Mutating a minibinder against a bacterial thioredoxin

The target is a thioredoxin, a small redox protein, from a Gemmatimonadales bacterium.

Target sequence: MPGGELEGVLRDSDVPVVVDFFATWCGPCAWIVPTLRSLAETHGSRVRILKIDVDEAPDLALNYRIASVPTVILFHRGTEAGRSVGVEPERVQKMVNAAVEGAPGS

Starting 92-residue binder: SELDEFFELMEADEEDREELRELYEEAKGSEEFREKFKEMMELAREVVEGADDKEVMKKFVRIVSAFHPDSPPHKFFSLGFEVFVRYIRRRN

Predicted structure:
Amino acid sequence: MPGGELEGVLRDSDVPVVVDFFATWCGPCAWIVPTLRSLAETHGSRVRILKIDVDEAPDLALNYRIASVPTVILFHRGTEAGRSVGVEPERVQKMVNAAVEGAPGS
Amino acid sequence: SELDEFFELMEADEEDREELRELYEEAKGSEEFREKFKEMMELAREVVEGADDKEVMKKFVRIVSAFHPDSPPHKFFSLGFEVFVRYIRRRN
Repeated sequence: MPGGELEGVLRDSDVPVVVDFFATWCGPCAWIVPTLRSLAETHGSRVRILKIDVDEAPDLALNYRIASVPTVILFHRGTEAGRSVGVEPERVQKMVNAAVEGAPGS
Repeated sequence: SELDEFFELMEADEEDREELRELYEEAKGSEEFREKFKEMMELAREVVEGADDKEVMKKFVRIVSAFHPDSPPHKFFSLGFEVFVRYIRRRN
């Protein structure tokens, strides 16, 4: 996804947006995917989940200061509301659940 | 020292230098850290000599990602990444 498209999605989204920054050489990156799938199933349209390959979009990795993968960033109301570095399923679940539950379906 | 070379190449400020020295001391005993530090120094020299910023940054992300996020090496290279990003932004 090109950088301008992500900025538009983040600006225009009525719901929290979860962005999974990954790379194909990153074995642990696969381990956060079940958590993201579960969050998508639980929250449906109340959350939007995007995946970005840092090798395909290095300008985004630079802009969002992605030093390592996996990194999950939660955006809410156009701004970064939380960030998880490494494989932290519980932290990702908690921050996403809190944002969705605090955003009563705007 | 090699770390001082990094500071000079990237024009690191004093706050970053002090923090990086502390992290370096915690991390330097590991062979994997020393191998990745050598790789980081090569990237620093390449970018100063005009290498493509995007290609260098992709390799840097891979260096940092080699370590557990709570480990001293990961903390060191994450701050090194920040110093690198500041250098690139100042030059561009």

The target's site comprises Trp25, Val85, Gly86 and a stretch from Val54 to Val69, which includes helical Pro58 and Leu62 and a loop bearing Arg65, Ala67 and Ser68. The binder meets it mainly with helices 4 and 5. Nothing here is measured: structures and outcomes alike are computed predictions. Each candidate is made from, and compared with, the template, meaning the best design so far.

Engineered into the starting design, V61I+R86D tightens predicted binding. Binder Ile61 keeps valine's contacts with target Trp25, Ala67 and Ser68 and also reaches Val54. Binder Asp86 replaces a positive charge near target Arg65 with a salt bridge. Fuller packing and relieved repulsion could each contribute, and this candidate becomes the template.

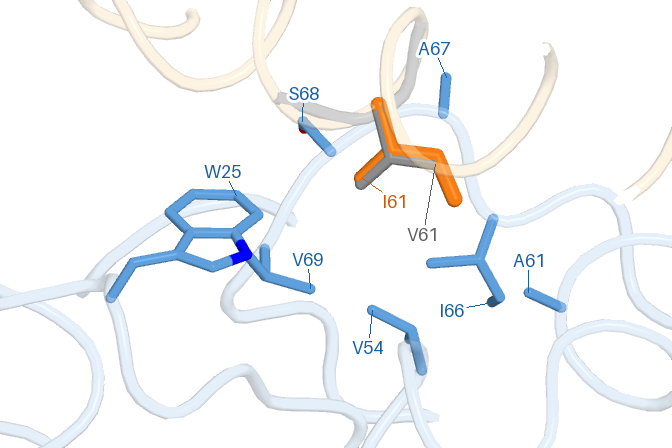
V61I beside target Trp25, Val54 and Ala67, with the old side chain gray, the new one orange and target residues blue. These views use one predicted model apiece and draw its polar contacts as dashes; only those that persist from model to model count as bonds in the text.

Predicted engagement of the target by K54S+R62A+P69I wanes sharply. Binder Ser54 loses lysine's salt bridge to target Asp59, while binder Ala62 and Ile69 still touch target Trp25 and Val85, respectively. Lost charge pairing, a smaller partner for tryptophan or a looser loop could be responsible.

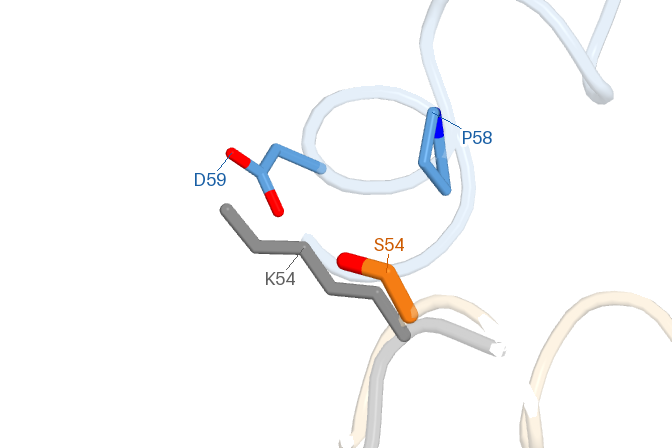
K54S beside target Pro58 and Asp59.

As for K58Y+R62F, the binder ends up binding far worse in the model. Binder Lys58 lies against target Asp55 and Pro58 in the template, and binder Arg62 against target Trp25. Rigid rings may fit poorly where these flexible chains sit, but the candidate cannot be placed reliably, so its contacts are unknown.

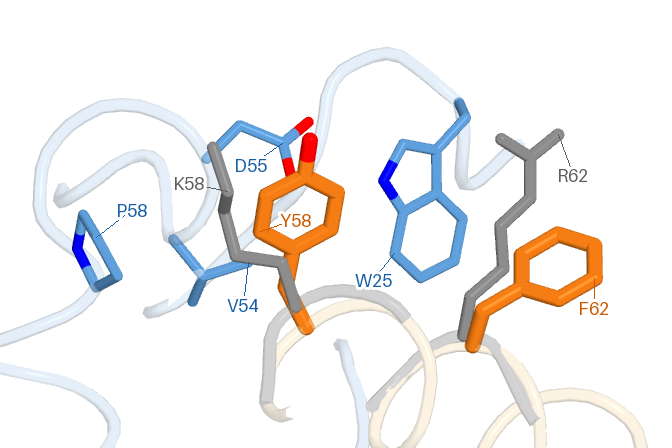
K58Y+R62F with target Trp25, Asp55 and Pro58.

Once R62L+R89K is introduced, the binder is expected to bind more loosely. Binder Leu62 still meets target Trp25. Binder Lys89 gives up arginine's hydrogen bonds to the backbone of target Leu62 and Asn63, yet keeps a positive charge near target Arg65. The cost cannot be assigned to either mutation alone.

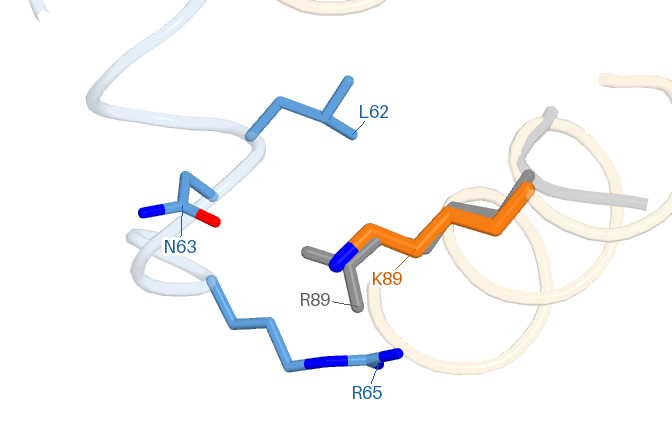
R89K near target Leu62, Asn63 and Arg65.

F60S+R62A+S65F makes the binder's predicted binding far worse. In the template, binder Phe60 grazes target Ala67, while binder Arg62 and Ser65 lie against target Trp25, the serine also hydrogen-bonding to the backbone of target Val69. Phenylalanine has no hydroxyl for that bond and may crowd the site, though no dependable complex emerges to show it.

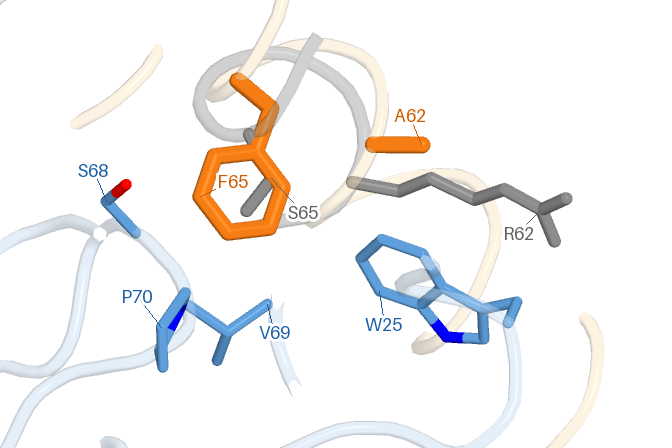
S65F+R62A with target Trp25, Ser68 and Val69.

Engineered into the template, M57A+V64A+S78A tightens predicted binding. Binder Ala57 keeps methionine's contact with target Leu62 but drops target Pro58 and Ala61. Binder Ala64 only skims target Ala67 and Ser68, where valine makes fuller contact, and binder Ala78, like serine, grazes target Ala67. These thinner contacts do not explain the gain. All three alanines join the template.

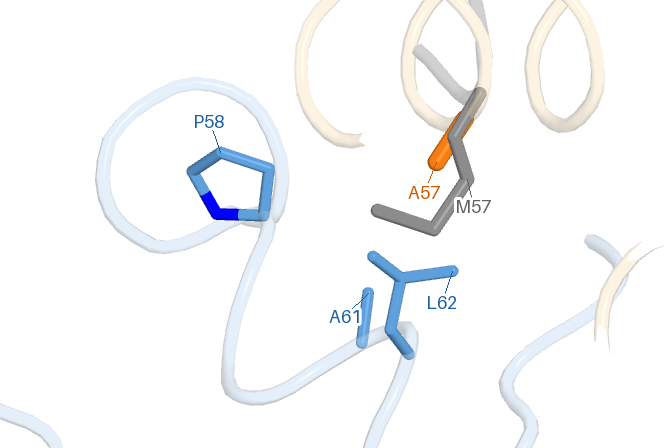
M57A beside target Pro58, Ala61 and Leu62.

Modelled engagement by I61L+F81Y falls steeply. Binder Leu61 trades isoleucine's contact with target Ala67 for target Trp25 and Ile66, while binder Tyr81, like phenylalanine, covers target Arg65, Ile66 and Ala67. Altered branching or an added hydroxyl may suit this snug patch poorly, however conservative the swaps look.

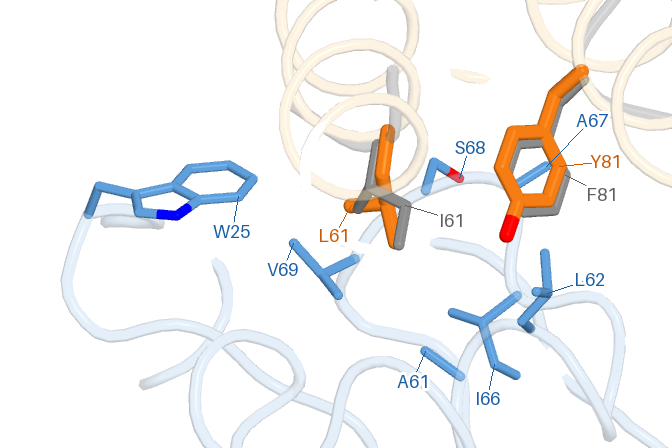
I61L+F81Y with target Trp25, Ile66 and Ala67.

With D53E+A64I+E82D, the binder ends up with about the same predicted binding. Binder Glu53 stays at the fringe of target Leu62, binder Ile64 restores packing against target Ala67 and Ser68, and binder Asp82 keeps the salt bridge to target Arg65. Added contact brings no net benefit, and the template stands.

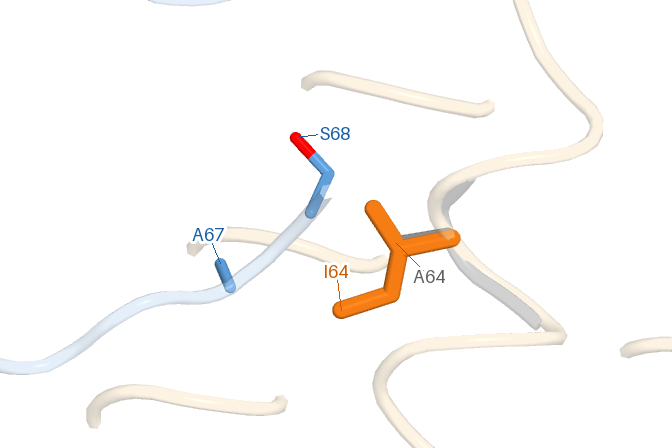
A64I beside target Ala67 and Ser68.

Once F60R+F81H is introduced, the binder is predicted to bind much as before. Binder position 60 still only brushes target Ala67. Binder His81 stays on that alanine and exchanges packing against target Arg65 and Ile66 for a hydrogen bond to the latter's backbone, which may compensate. Neither mutation is kept.

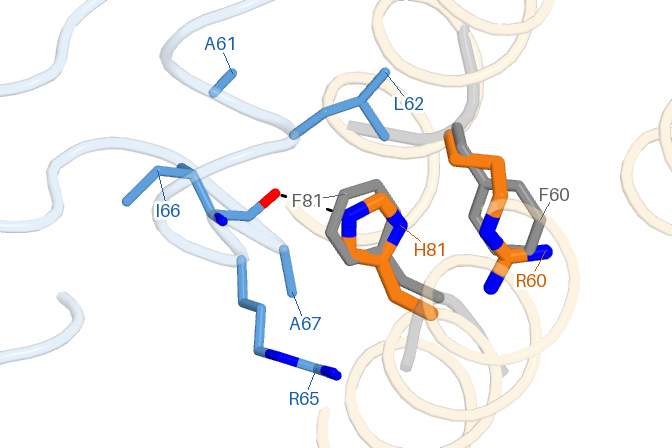
F81H+F60R with target Arg65, Ile66 and Ala67.

D53N+S65E+A78F makes computed binding far worse, leaving no trustworthy placement. In the template, binder Asp53 and Ala78 lightly touch target Leu62 and Ala67, respectively, and binder Ser65 bonds to the backbone of target Val69. A long charged chain at binder position 65, or a ring at 78, may lack room.

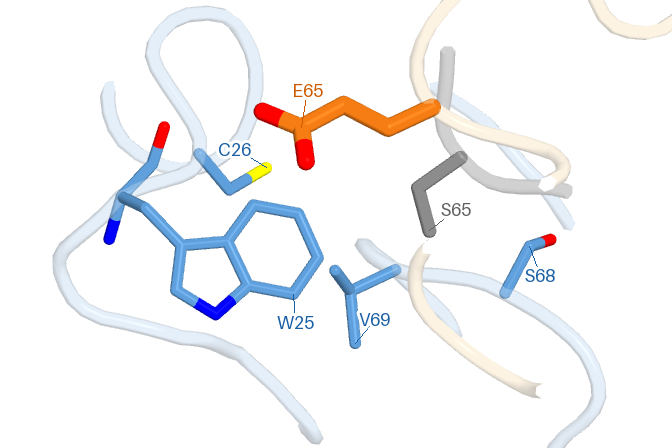
S65E laid onto the template's pose, with target Trp25, Ser68 and Val69.

Built into the template, K58L+F81W+E82Q greatly loosens predicted binding. Binder Leu58 adds a contact with target Val54 as binder Ile61 loses it. The larger ring of binder Trp81 meets target Leu62 instead of Arg65, and binder Gln82 reduces a salt bridge with that arginine to a hydrogen bond. Both rearranged packing and lost charge may matter.

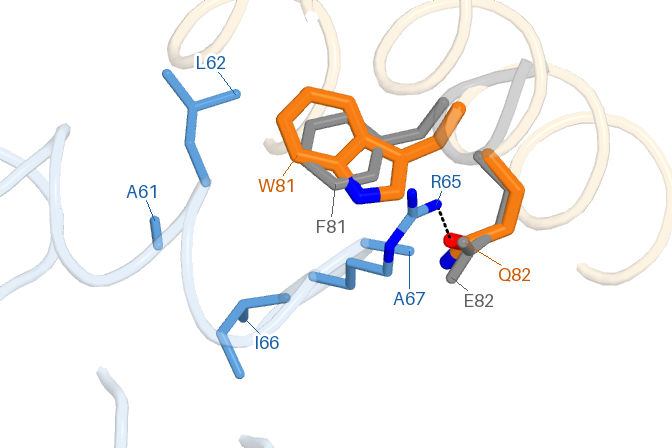
F81W+E82Q with target Leu62, Arg65 and Ile66.

Predicted engagement by A78L+F84I+D86N drops sharply. Binder Leu78 presses on target Ala67, which alanine only grazes, and binder Ile84 loses a faint contact with target Leu62. Binder Asn86 turns the salt bridge to target Arg65 into a hydrogen bond. Binder Pro69 also moves from target Val85 to Gly86, so added bulk may be shifting the binder.

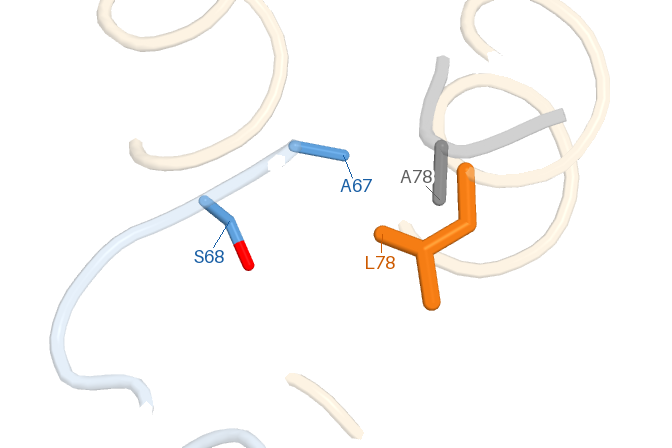
A78L beside target Ala67 and Ser68.

As for D53S+D86N+R89H, modelled binding ends up about level, and the template stays. Binder Ser53 remains marginal to target Leu62, while binder Asn86 and His89 both hydrogen-bond to target Arg65. Removing the repulsion from binder Arg89 may offset losing its backbone bonds and the neighboring salt bridge.

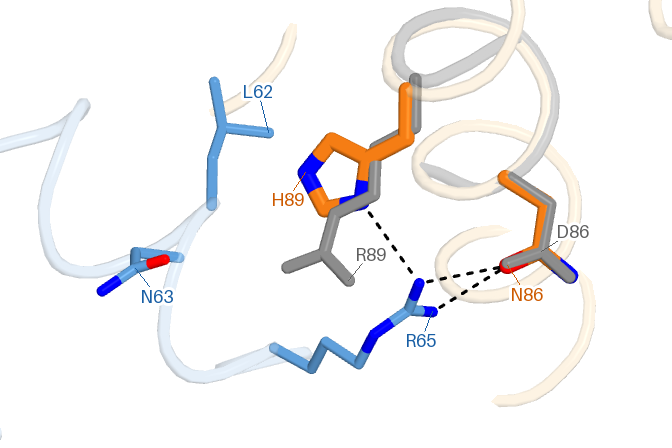
R89H+D86N with target Leu62, Asn63 and Arg65.

Once A64N+D86W is in place, the binder is predicted to bind more loosely. Binder Asn64 gains packing and a backbone hydrogen bond at target Ala67, but binder Trp86 finds no lasting contact. The salt bridge to target Arg65 disappears while the like charge of binder Arg89 remains, which may outweigh the gain.

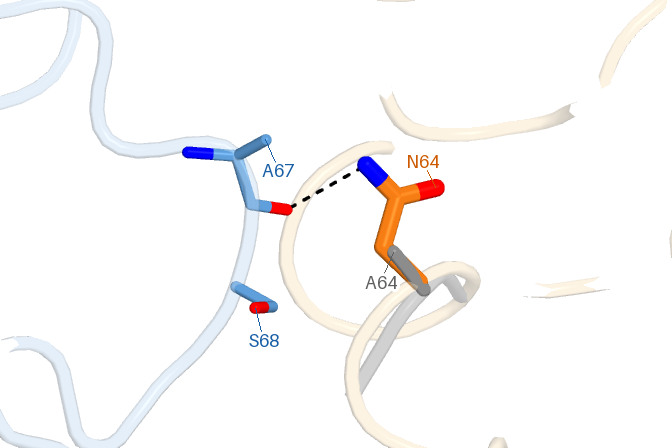
A64N beside target Ala67 and Ser68.

E11G+R89E makes little difference to predicted binding and is not kept. Binder position 11 lies in a loop with no stable target contact. Binder Glu89 swaps hydrogen bonds to the backbone of target Leu62 and Asn63 for a salt bridge with target Arg65, apparently an even trade.

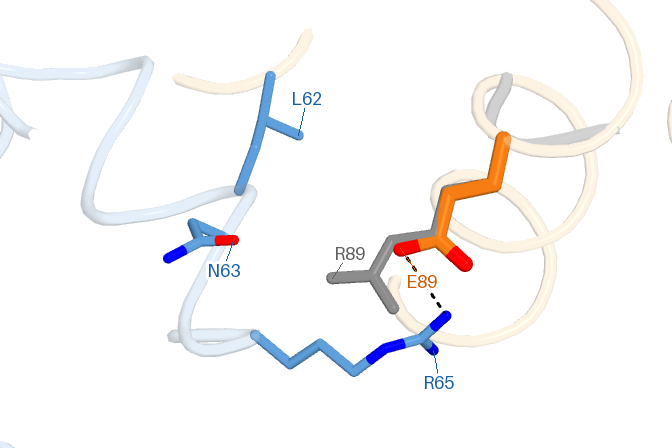
R89E near target Leu62, Asn63 and Arg65.

Engineered into the template, V56I+I88V roughly preserves predicted binding. Binder position 56 stays off the interface. The shorter binder Val88 lets go of target Leu62, but binder Phe84 now packs there, perhaps filling in. The template is unchanged.

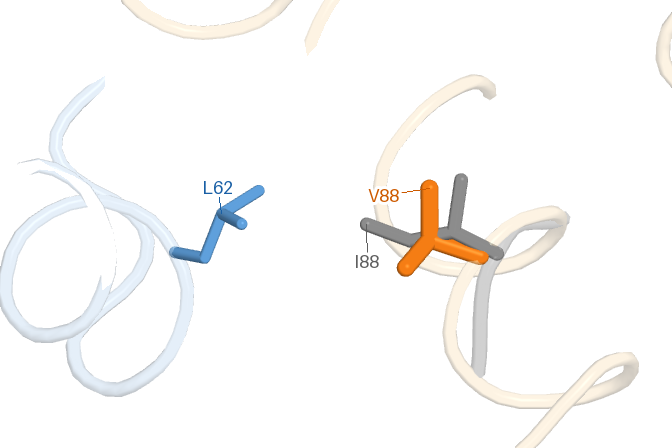
I88V beside target Leu62.

Computed engagement by I61L+E82L+R89E wanes greatly. Binder Leu61 gains target Trp25 but loses target Ala67, Ser68 and Val69. Binder Leu82 forfeits a salt bridge to target Arg65 as binder Glu89 forms one. Since R89E is tolerated in another candidate, suspicion falls on the leucines, particularly I61L, which now features in a second large loss.

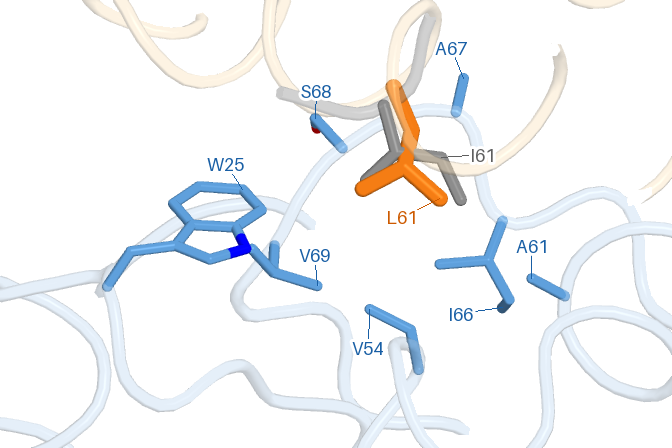
I61L with target Trp25, Val54, Ala67 and Val69.

The best design overall is V61I+R86D+M57A+V64A+S78A, which has a confidently modelled interface and is predicted to bind better than the start.

Final sequence: SELDEFFELMEADEEDREELRELYEEAKGSEEFREKFKEMMELAREVVEGADDKEVAKKFIRIASAFHPDSPPHKFFALGFEVFVDYIRRRN

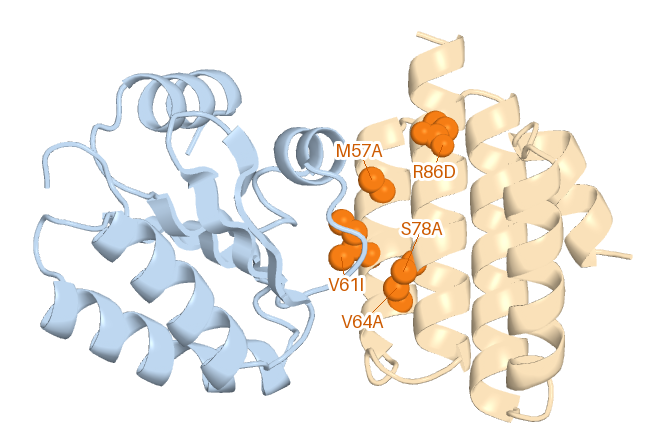
The final complex, with the target pale blue, the binder pale orange and side chains that differ from the start as orange spheres.

Because mutations always come in groups here, lessons about single positions are inferences. Along the target loop from Ile66 to Val69, the predictions favor a close fit: binder Ile61 rather than leucine, a small hydrogen-bonding Ser65, and a modest ring at 81, phenylalanine or histidine rather than tyrosine or tryptophan. They also favor alanines at binder positions 57, 64 and 78 as a set. Position 64 tolerates isoleucine, whereas bulk at 65 or 78 accompanies large losses.

Around target Arg65, the predictions favor acidic side chains at binder positions 82 and 86. Neutral Asn86 is tolerated in a candidate that also sheds the positive charge at binder position 89, where arginine, histidine and glutamate all appear workable. Finally, they favor keeping binder Lys54 and Lys58 by target Pro58, binder Arg62 on target Trp25, and binder Pro69 on target Val85, since every candidate replacing any of them is predicted to bind worse.